The target is PTS sugar transporter subunit IIB from an unclassified Spiroplasma.

Target sequence: MERKILLACSAGMSTSMVVNKMEKLAQQRNEKCEILALPASDAMDRLNEGWEIILLGPQVRFLETQFKQAAQKQGLDLPIAIIPFQDYAVADADKIFKLVEKTLVNFKK

Starting minibinder sequence: SNYENYDREDLRTIYFFLQDMLEVLRKHAENGHGDYDDDEYEDFRNDVRRAVAFARRVMRQLGVESPEMERLMRKLARYVN

All structures and effects on binding described here come from computer predictions, and none has been measured.

## Step 1: D10Q

D10Q changes Asp10, in the binder's first helix, which only grazes target Lys21 and Val90. With it in place, predicted binding is weaker than for the starting sequence, which remains the working design. The variant cannot be placed reliably on the target, so it is unclear whether the lost charge or the added length is responsible.

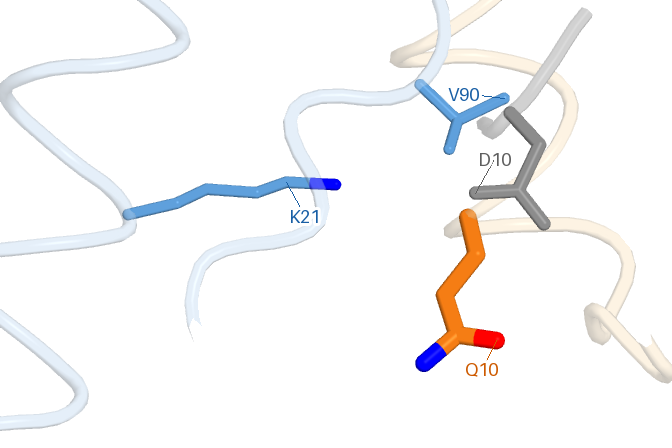
D10Q laid onto the earlier pose, with the old side chain gray, the new one orange, and target Lys21 and Val90 blue. These views use one predicted model apiece and draw its polar contacts as dashes; a bond that most other predictions lack is treated as absent in the text.

## Step 2: F16G

F16G removes a ring in the binder's first helix that lies against target Met13 and Met17. The substitution is predicted to reduce affinity and is dropped. Gly16 makes only faint contact with target Met13 and Ser14. The methionines probably lose useful hydrophobic cover, and glycine may also loosen the helix.

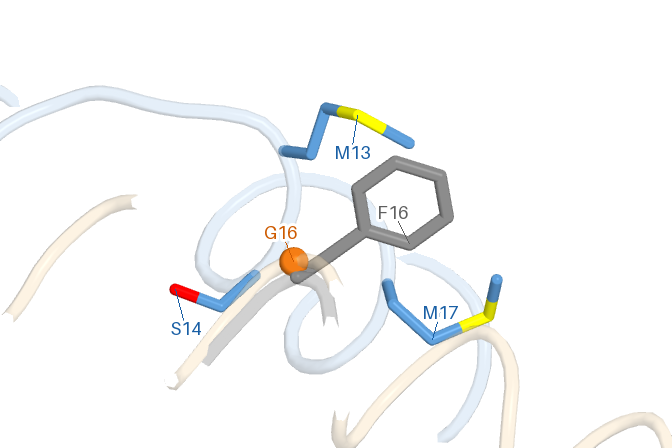
F16G beside target Met13, Ser14 and Met17.

## Step 3: D20H

D20H replaces binder Asp20, a first-helix residue that rests against target Gly12 and hydrogen-bonds to the backbone and side chain of Ser14. The computed outcome is a loss of engagement, and Asp20 stays. No dependable binding arrangement emerges. A bulky imidazole is plausibly a poor substitute for a small carboxylate accepting hydrogen bonds close to the target's backbone.

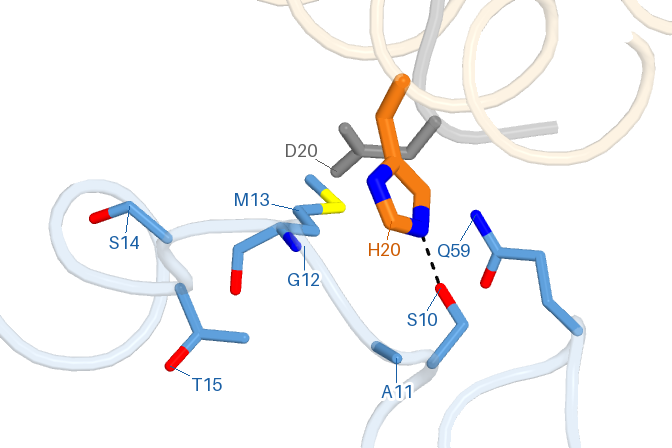
D20H with target Ser10 through Thr15 and Gln59.

## Step 4: T13S

T13S removes a methyl group from binder Thr13, which sits in the first helix against target Met17 and Val90. The modelled complex seems more tightly bound, and T13S enters the working design. Ser13 keeps both contacts and adds a hydrogen bond to the backbone of target Ala89. Without the methyl, the hydroxyl may be freer to turn toward that partner.

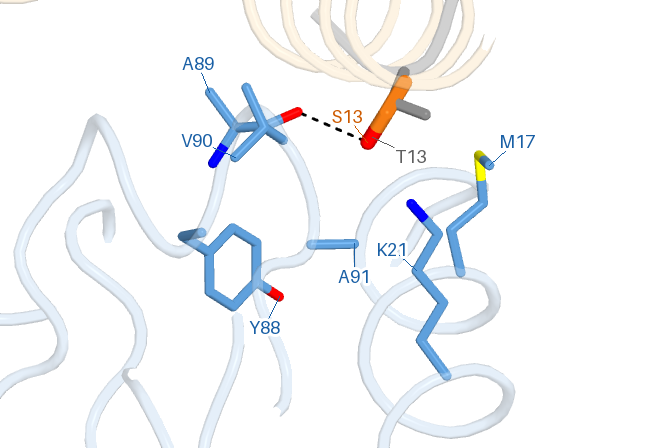
T13S among target Met17, Lys21 and Tyr88 through Ala91.

## Step 5: F17T

F17T puts a small polar residue in place of binder Phe17, which reaches from the first helix to target Ser14, Pro58, Gln59, Phe85, Tyr88 and Ala89. The variant is predicted to bind far worse and is set aside. Thr17 retains only Phe85 and Ala89. New contacts form elsewhere, but binder Ile14 loses its backbone hydrogen bond to target Ala89, and binder Ser13 and Phe16 lose target Val90 and Met17, respectively. The ring likely fills a pocket and seats the surrounding helix.

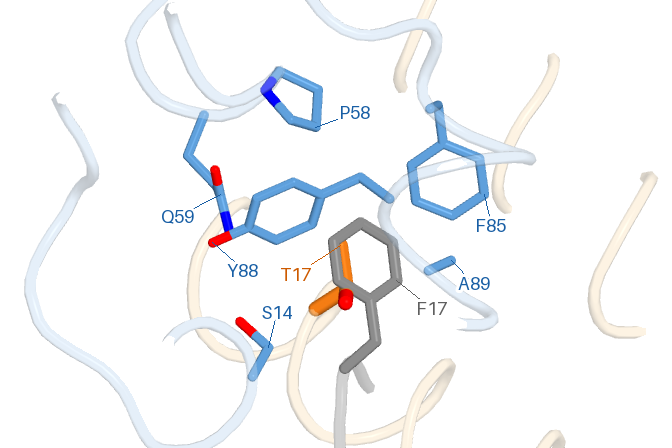
F17T with target Ser14, Pro58, Gln59, Phe85, Tyr88 and Ala89.

## Step 6: D10E

D10E lengthens binder Asp10, which in the working design lies against target Val90. Predicted binding decreases sharply, so Asp10 is retained. The variant has no trustworthy placement from which to read contacts. Since glutamate keeps the charge, the extra length it shares with glutamine is the likelier problem.

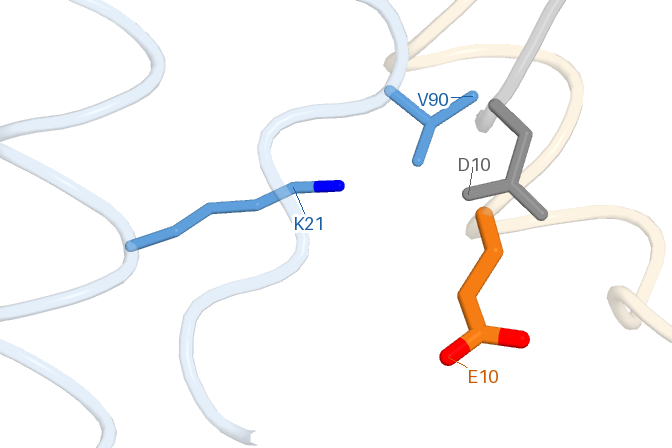
D10E laid onto the earlier pose, near target Lys21 and Val90.

## Step 7: F17I

F17I exchanges the binder's ring in the pocket around target Pro58, Phe85 and Tyr88 for a branched aliphatic side chain. With it in place, computed binding is weaker than for the working design, which keeps Phe17. Ile17 reaches the old partners except Pro58, but the binder shifts and its Ile14 again loses the backbone bond to target Ala89. Isoleucine costs less than threonine, suggesting that hydrophobicity helps while the ring's size and shape also matter.

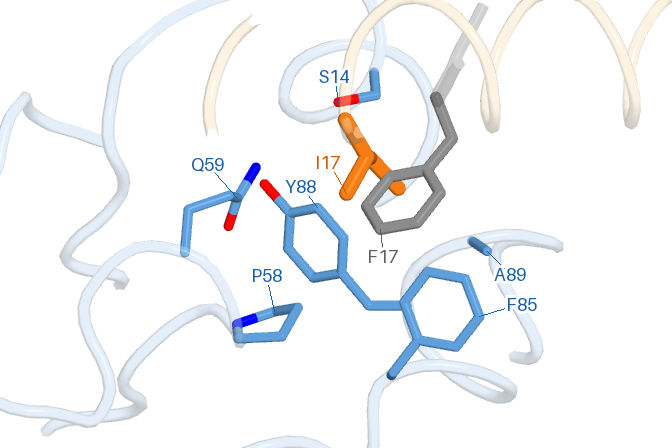
F17I with target Ser14, Pro58, Gln59, Phe85, Tyr88 and Ala89.

## Step 8: F16Y

F16Y adds a hydroxyl to the binder ring covering target Met13 and Met17. The substitution is predicted to be affinity-neutral and is not adopted. Tyr16 still covers both methionines and also touches target Ser14. Preserving that cover is probably what separates it from glycine.

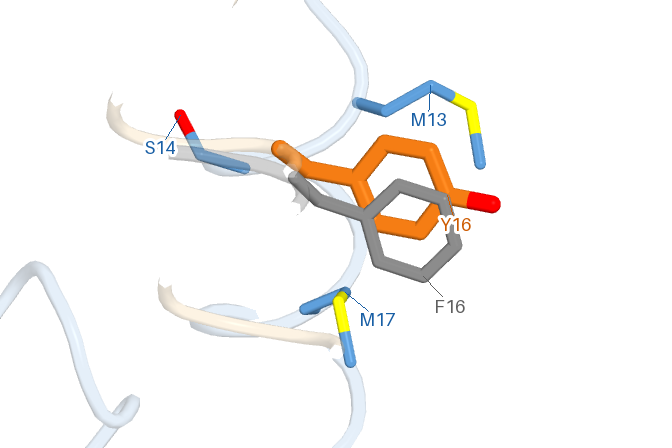
F16Y beside target Met13, Ser14 and Met17.

## Step 9: R57S

R57S shortens Arg57, in the binder's second helix, which just brushes target Gln86. The expected outcome is essentially no change in engagement, and Arg57 stays. Ser57 has no persistent contact with the target, so the arginine's light touch seems to contribute little.

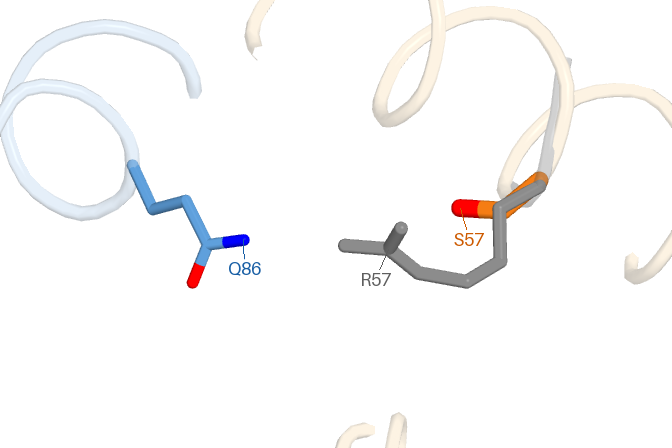
R57S near target Gln86.

## Step 10: R57Y

R57Y puts an aromatic ring at the same binder position, where arginine glances off target Gln86. The modelled complex seems much more loosely bound, and the substitution is discarded. The binder's placement becomes uncertain, leaving no contacts to explain the loss. Because serine is tolerated, the rigid bulk of tyrosine is more suspect than the missing charge.

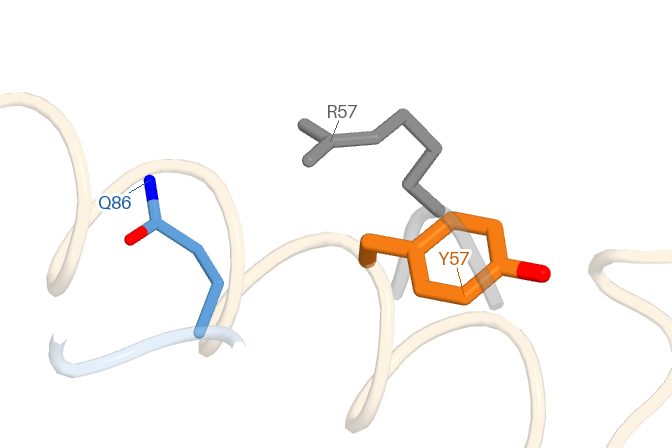
R57Y near target Gln86.

## Step 11: D20N

D20N turns the binder carboxylate that hydrogen-bonds to target Ser14 into a similarly sized amide. The variant is predicted to bind worse and is not kept. Asn20 bonds instead to target Ser10, Gln59 and the backbone of Ala11. Taken with the histidine result, this suggests that the site prefers a compact, negatively charged acceptor at Ser14, and that other hydrogen bonds do not compensate.

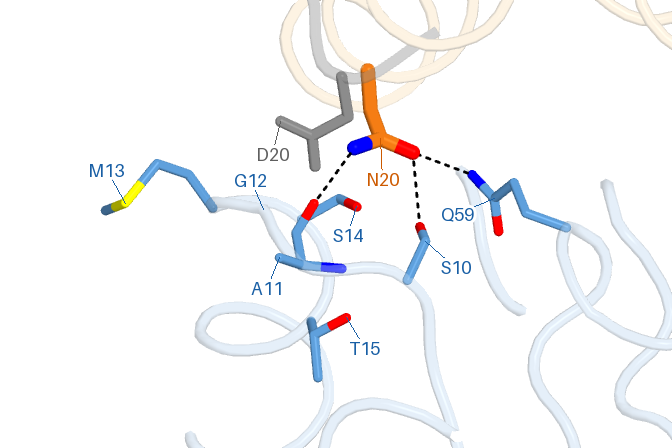
D20N with target Ser10 through Thr15 and Gln59.

## Step 12: R50M

R50M replaces binder Arg50, a second-helix residue that leans on target Phe85 and brings its positive charge close to target Arg61. Computed binding decreases greatly, and the working design is unchanged. The prediction settles on no reliable arrangement, so the cause is unclear. Removing an apparent repulsion is not enough on its own.

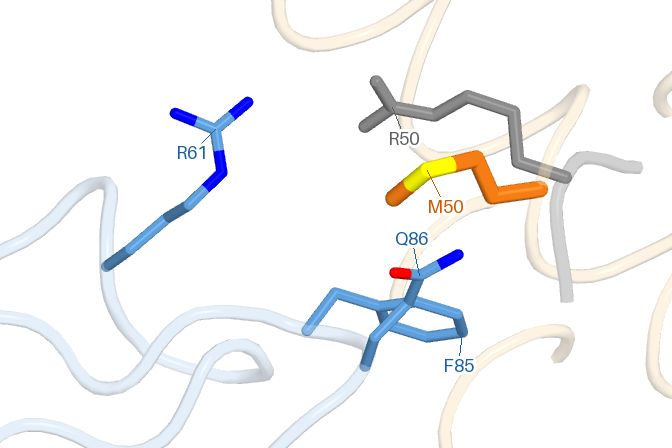
R50M with target Arg61, Phe85 and Gln86.

## Step 13: F16I

F16I trades the binder ring over target Met13 and Met17 for a smaller hydrophobic group. With it in place, predicted binding is about the same as for the working design, so Phe16 remains. Ile16 contacts both methionines and target Ser14, although some contacts elsewhere disappear, including the hydrogen bond from binder Ser13 to target Ala89. Position 16 appears to need hydrophobic bulk, whether aromatic or not.

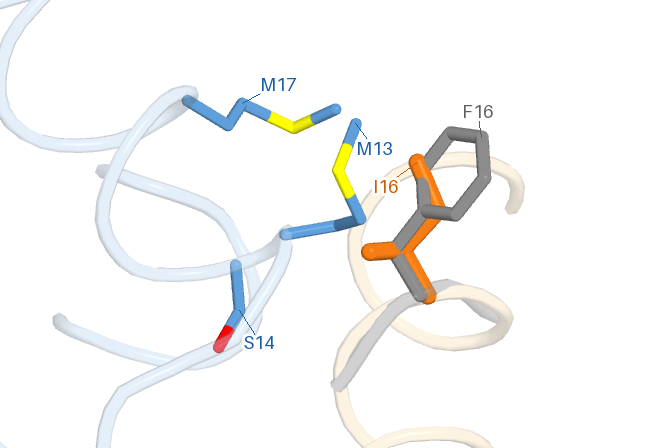
F16I beside target Met13, Ser14 and Met17.

## Step 14: R50G

R50G removes the whole side chain of binder Arg50 from its place against target Phe85 and near target Arg61. The substitution is predicted to be strongly affinity-enhancing and joins T13S in the working design.

Gly50 hardly reaches Phe85, and contacts change elsewhere. Binder Val24 now meets target Phe62, and binder Glu40 hydrogen-bonds to the backbone of target Thr65, despite approaching the like-charged Glu64. In exchange, binder Ser13 and Asp43 lose contact with target Val90 and Phe62, respectively, and binder Tyr36 loses its bond to the backbone of target Gln59. Methionine also removes the charge, so the gain probably depends on removing bulk, which may let the second helix settle differently against the target.

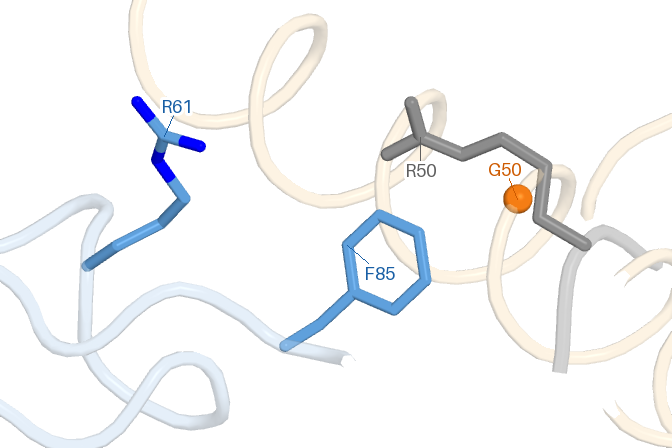
R50G with target Arg61 and Phe85.

## Step 15: F54L

F54L shrinks binder Phe54, which extends from the second helix onto target Gln86, Ala89 and Val90. The predicted outcome is a large loss of engagement, and Phe54 is retained. The variant's position on the target is too uncertain to assign contacts. Leucine may lack the reach and flat surface needed to span this patch.

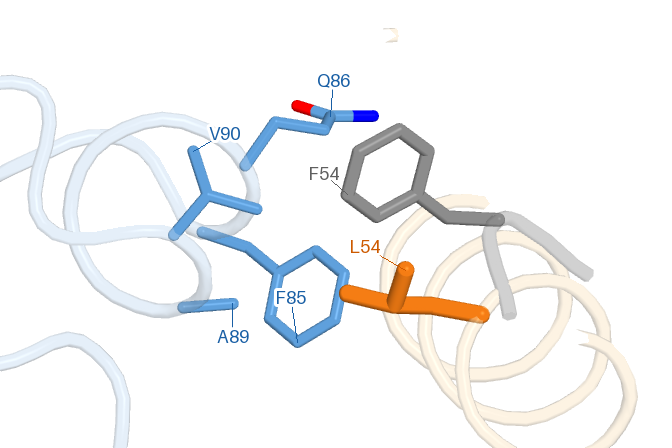
F54L with target Phe85, Gln86, Ala89 and Val90.

## Step 16: H28Q

H28Q alters His28, in the binder's first helix, which has no lasting contact with the target. The computed complex seems far more loosely bound, so His28 stays. No well-defined binding mode results, and interface contacts do not explain why. The histidine might help maintain the binder's own shape.

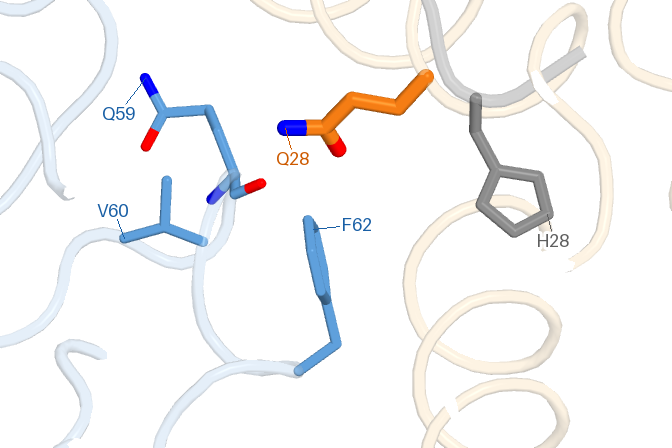
H28Q laid onto the earlier pose, with target Gln59, Val60 and Phe62.

## Step 17: M21L

M21L changes binder Met21, a first-helix residue that skims target Gln59. The variant is expected to bind about as well and is not carried forward. Leu21 sits more firmly against Gln59, and binder Glu4 gains a salt bridge to target Lys95, while binder Asp43 loses contact with target Arg61. These changes may be minor or may offset one another.

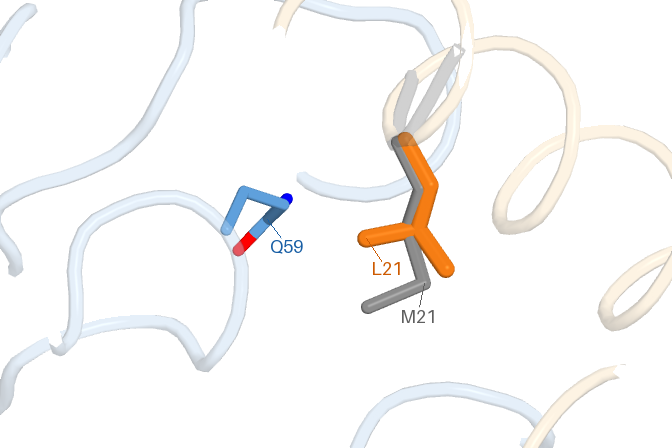
M21L beside target Gln59.

## The resulting design

The best design is T13S+R50G, with predicted binding far stronger than at the start.

Final sequence: SNYENYDREDLRSIYFFLQDMLEVLRKHAENGHGDYDDDEYEDFRNDVRGAVAFARRVMRQLGVESPEMERLMRKLARYVN

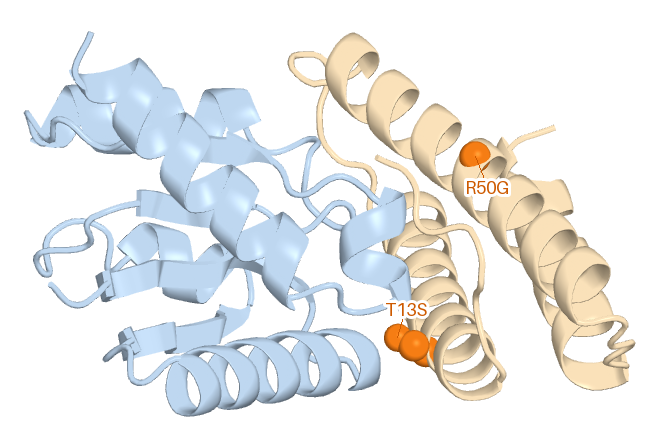
The whole final complex, with the target pale blue, the binder pale orange and the T13S+R50G positions as orange spheres.

## What this target wants

The predictions favor phenylalanine at binder position 17, in the pocket lined by target Pro58, Phe85 and Tyr88, and at 54, over target Gln86, Ala89 and Val90. Position 16 is more forgiving: phenylalanine, tyrosine or isoleucine can cover target Met13 and Met17. The favored polar residues are short, with binder Asp20 bonding to target Ser14, Ser13 to the target's Ala89 backbone, and Asp10 lying beside target Val90. At position 50, glycine is much preferred to arginine or methionine.

The final model also holds binder Ile14 against target Ala89 and Val90, binder Val24, Tyr41 and Phe44 against target Phe62, and binder Asp47 in a salt bridge with target Arg61, although no substitution tests these positions.

The predictions argue against shrinking binder Phe17 or Phe54, stripping position 16 of its side chain, lengthening Asp10, neutralizing Asp20 or placing tyrosine at 57. They also favor keeping His28 over glutamine, even though it makes no steady contact with the target.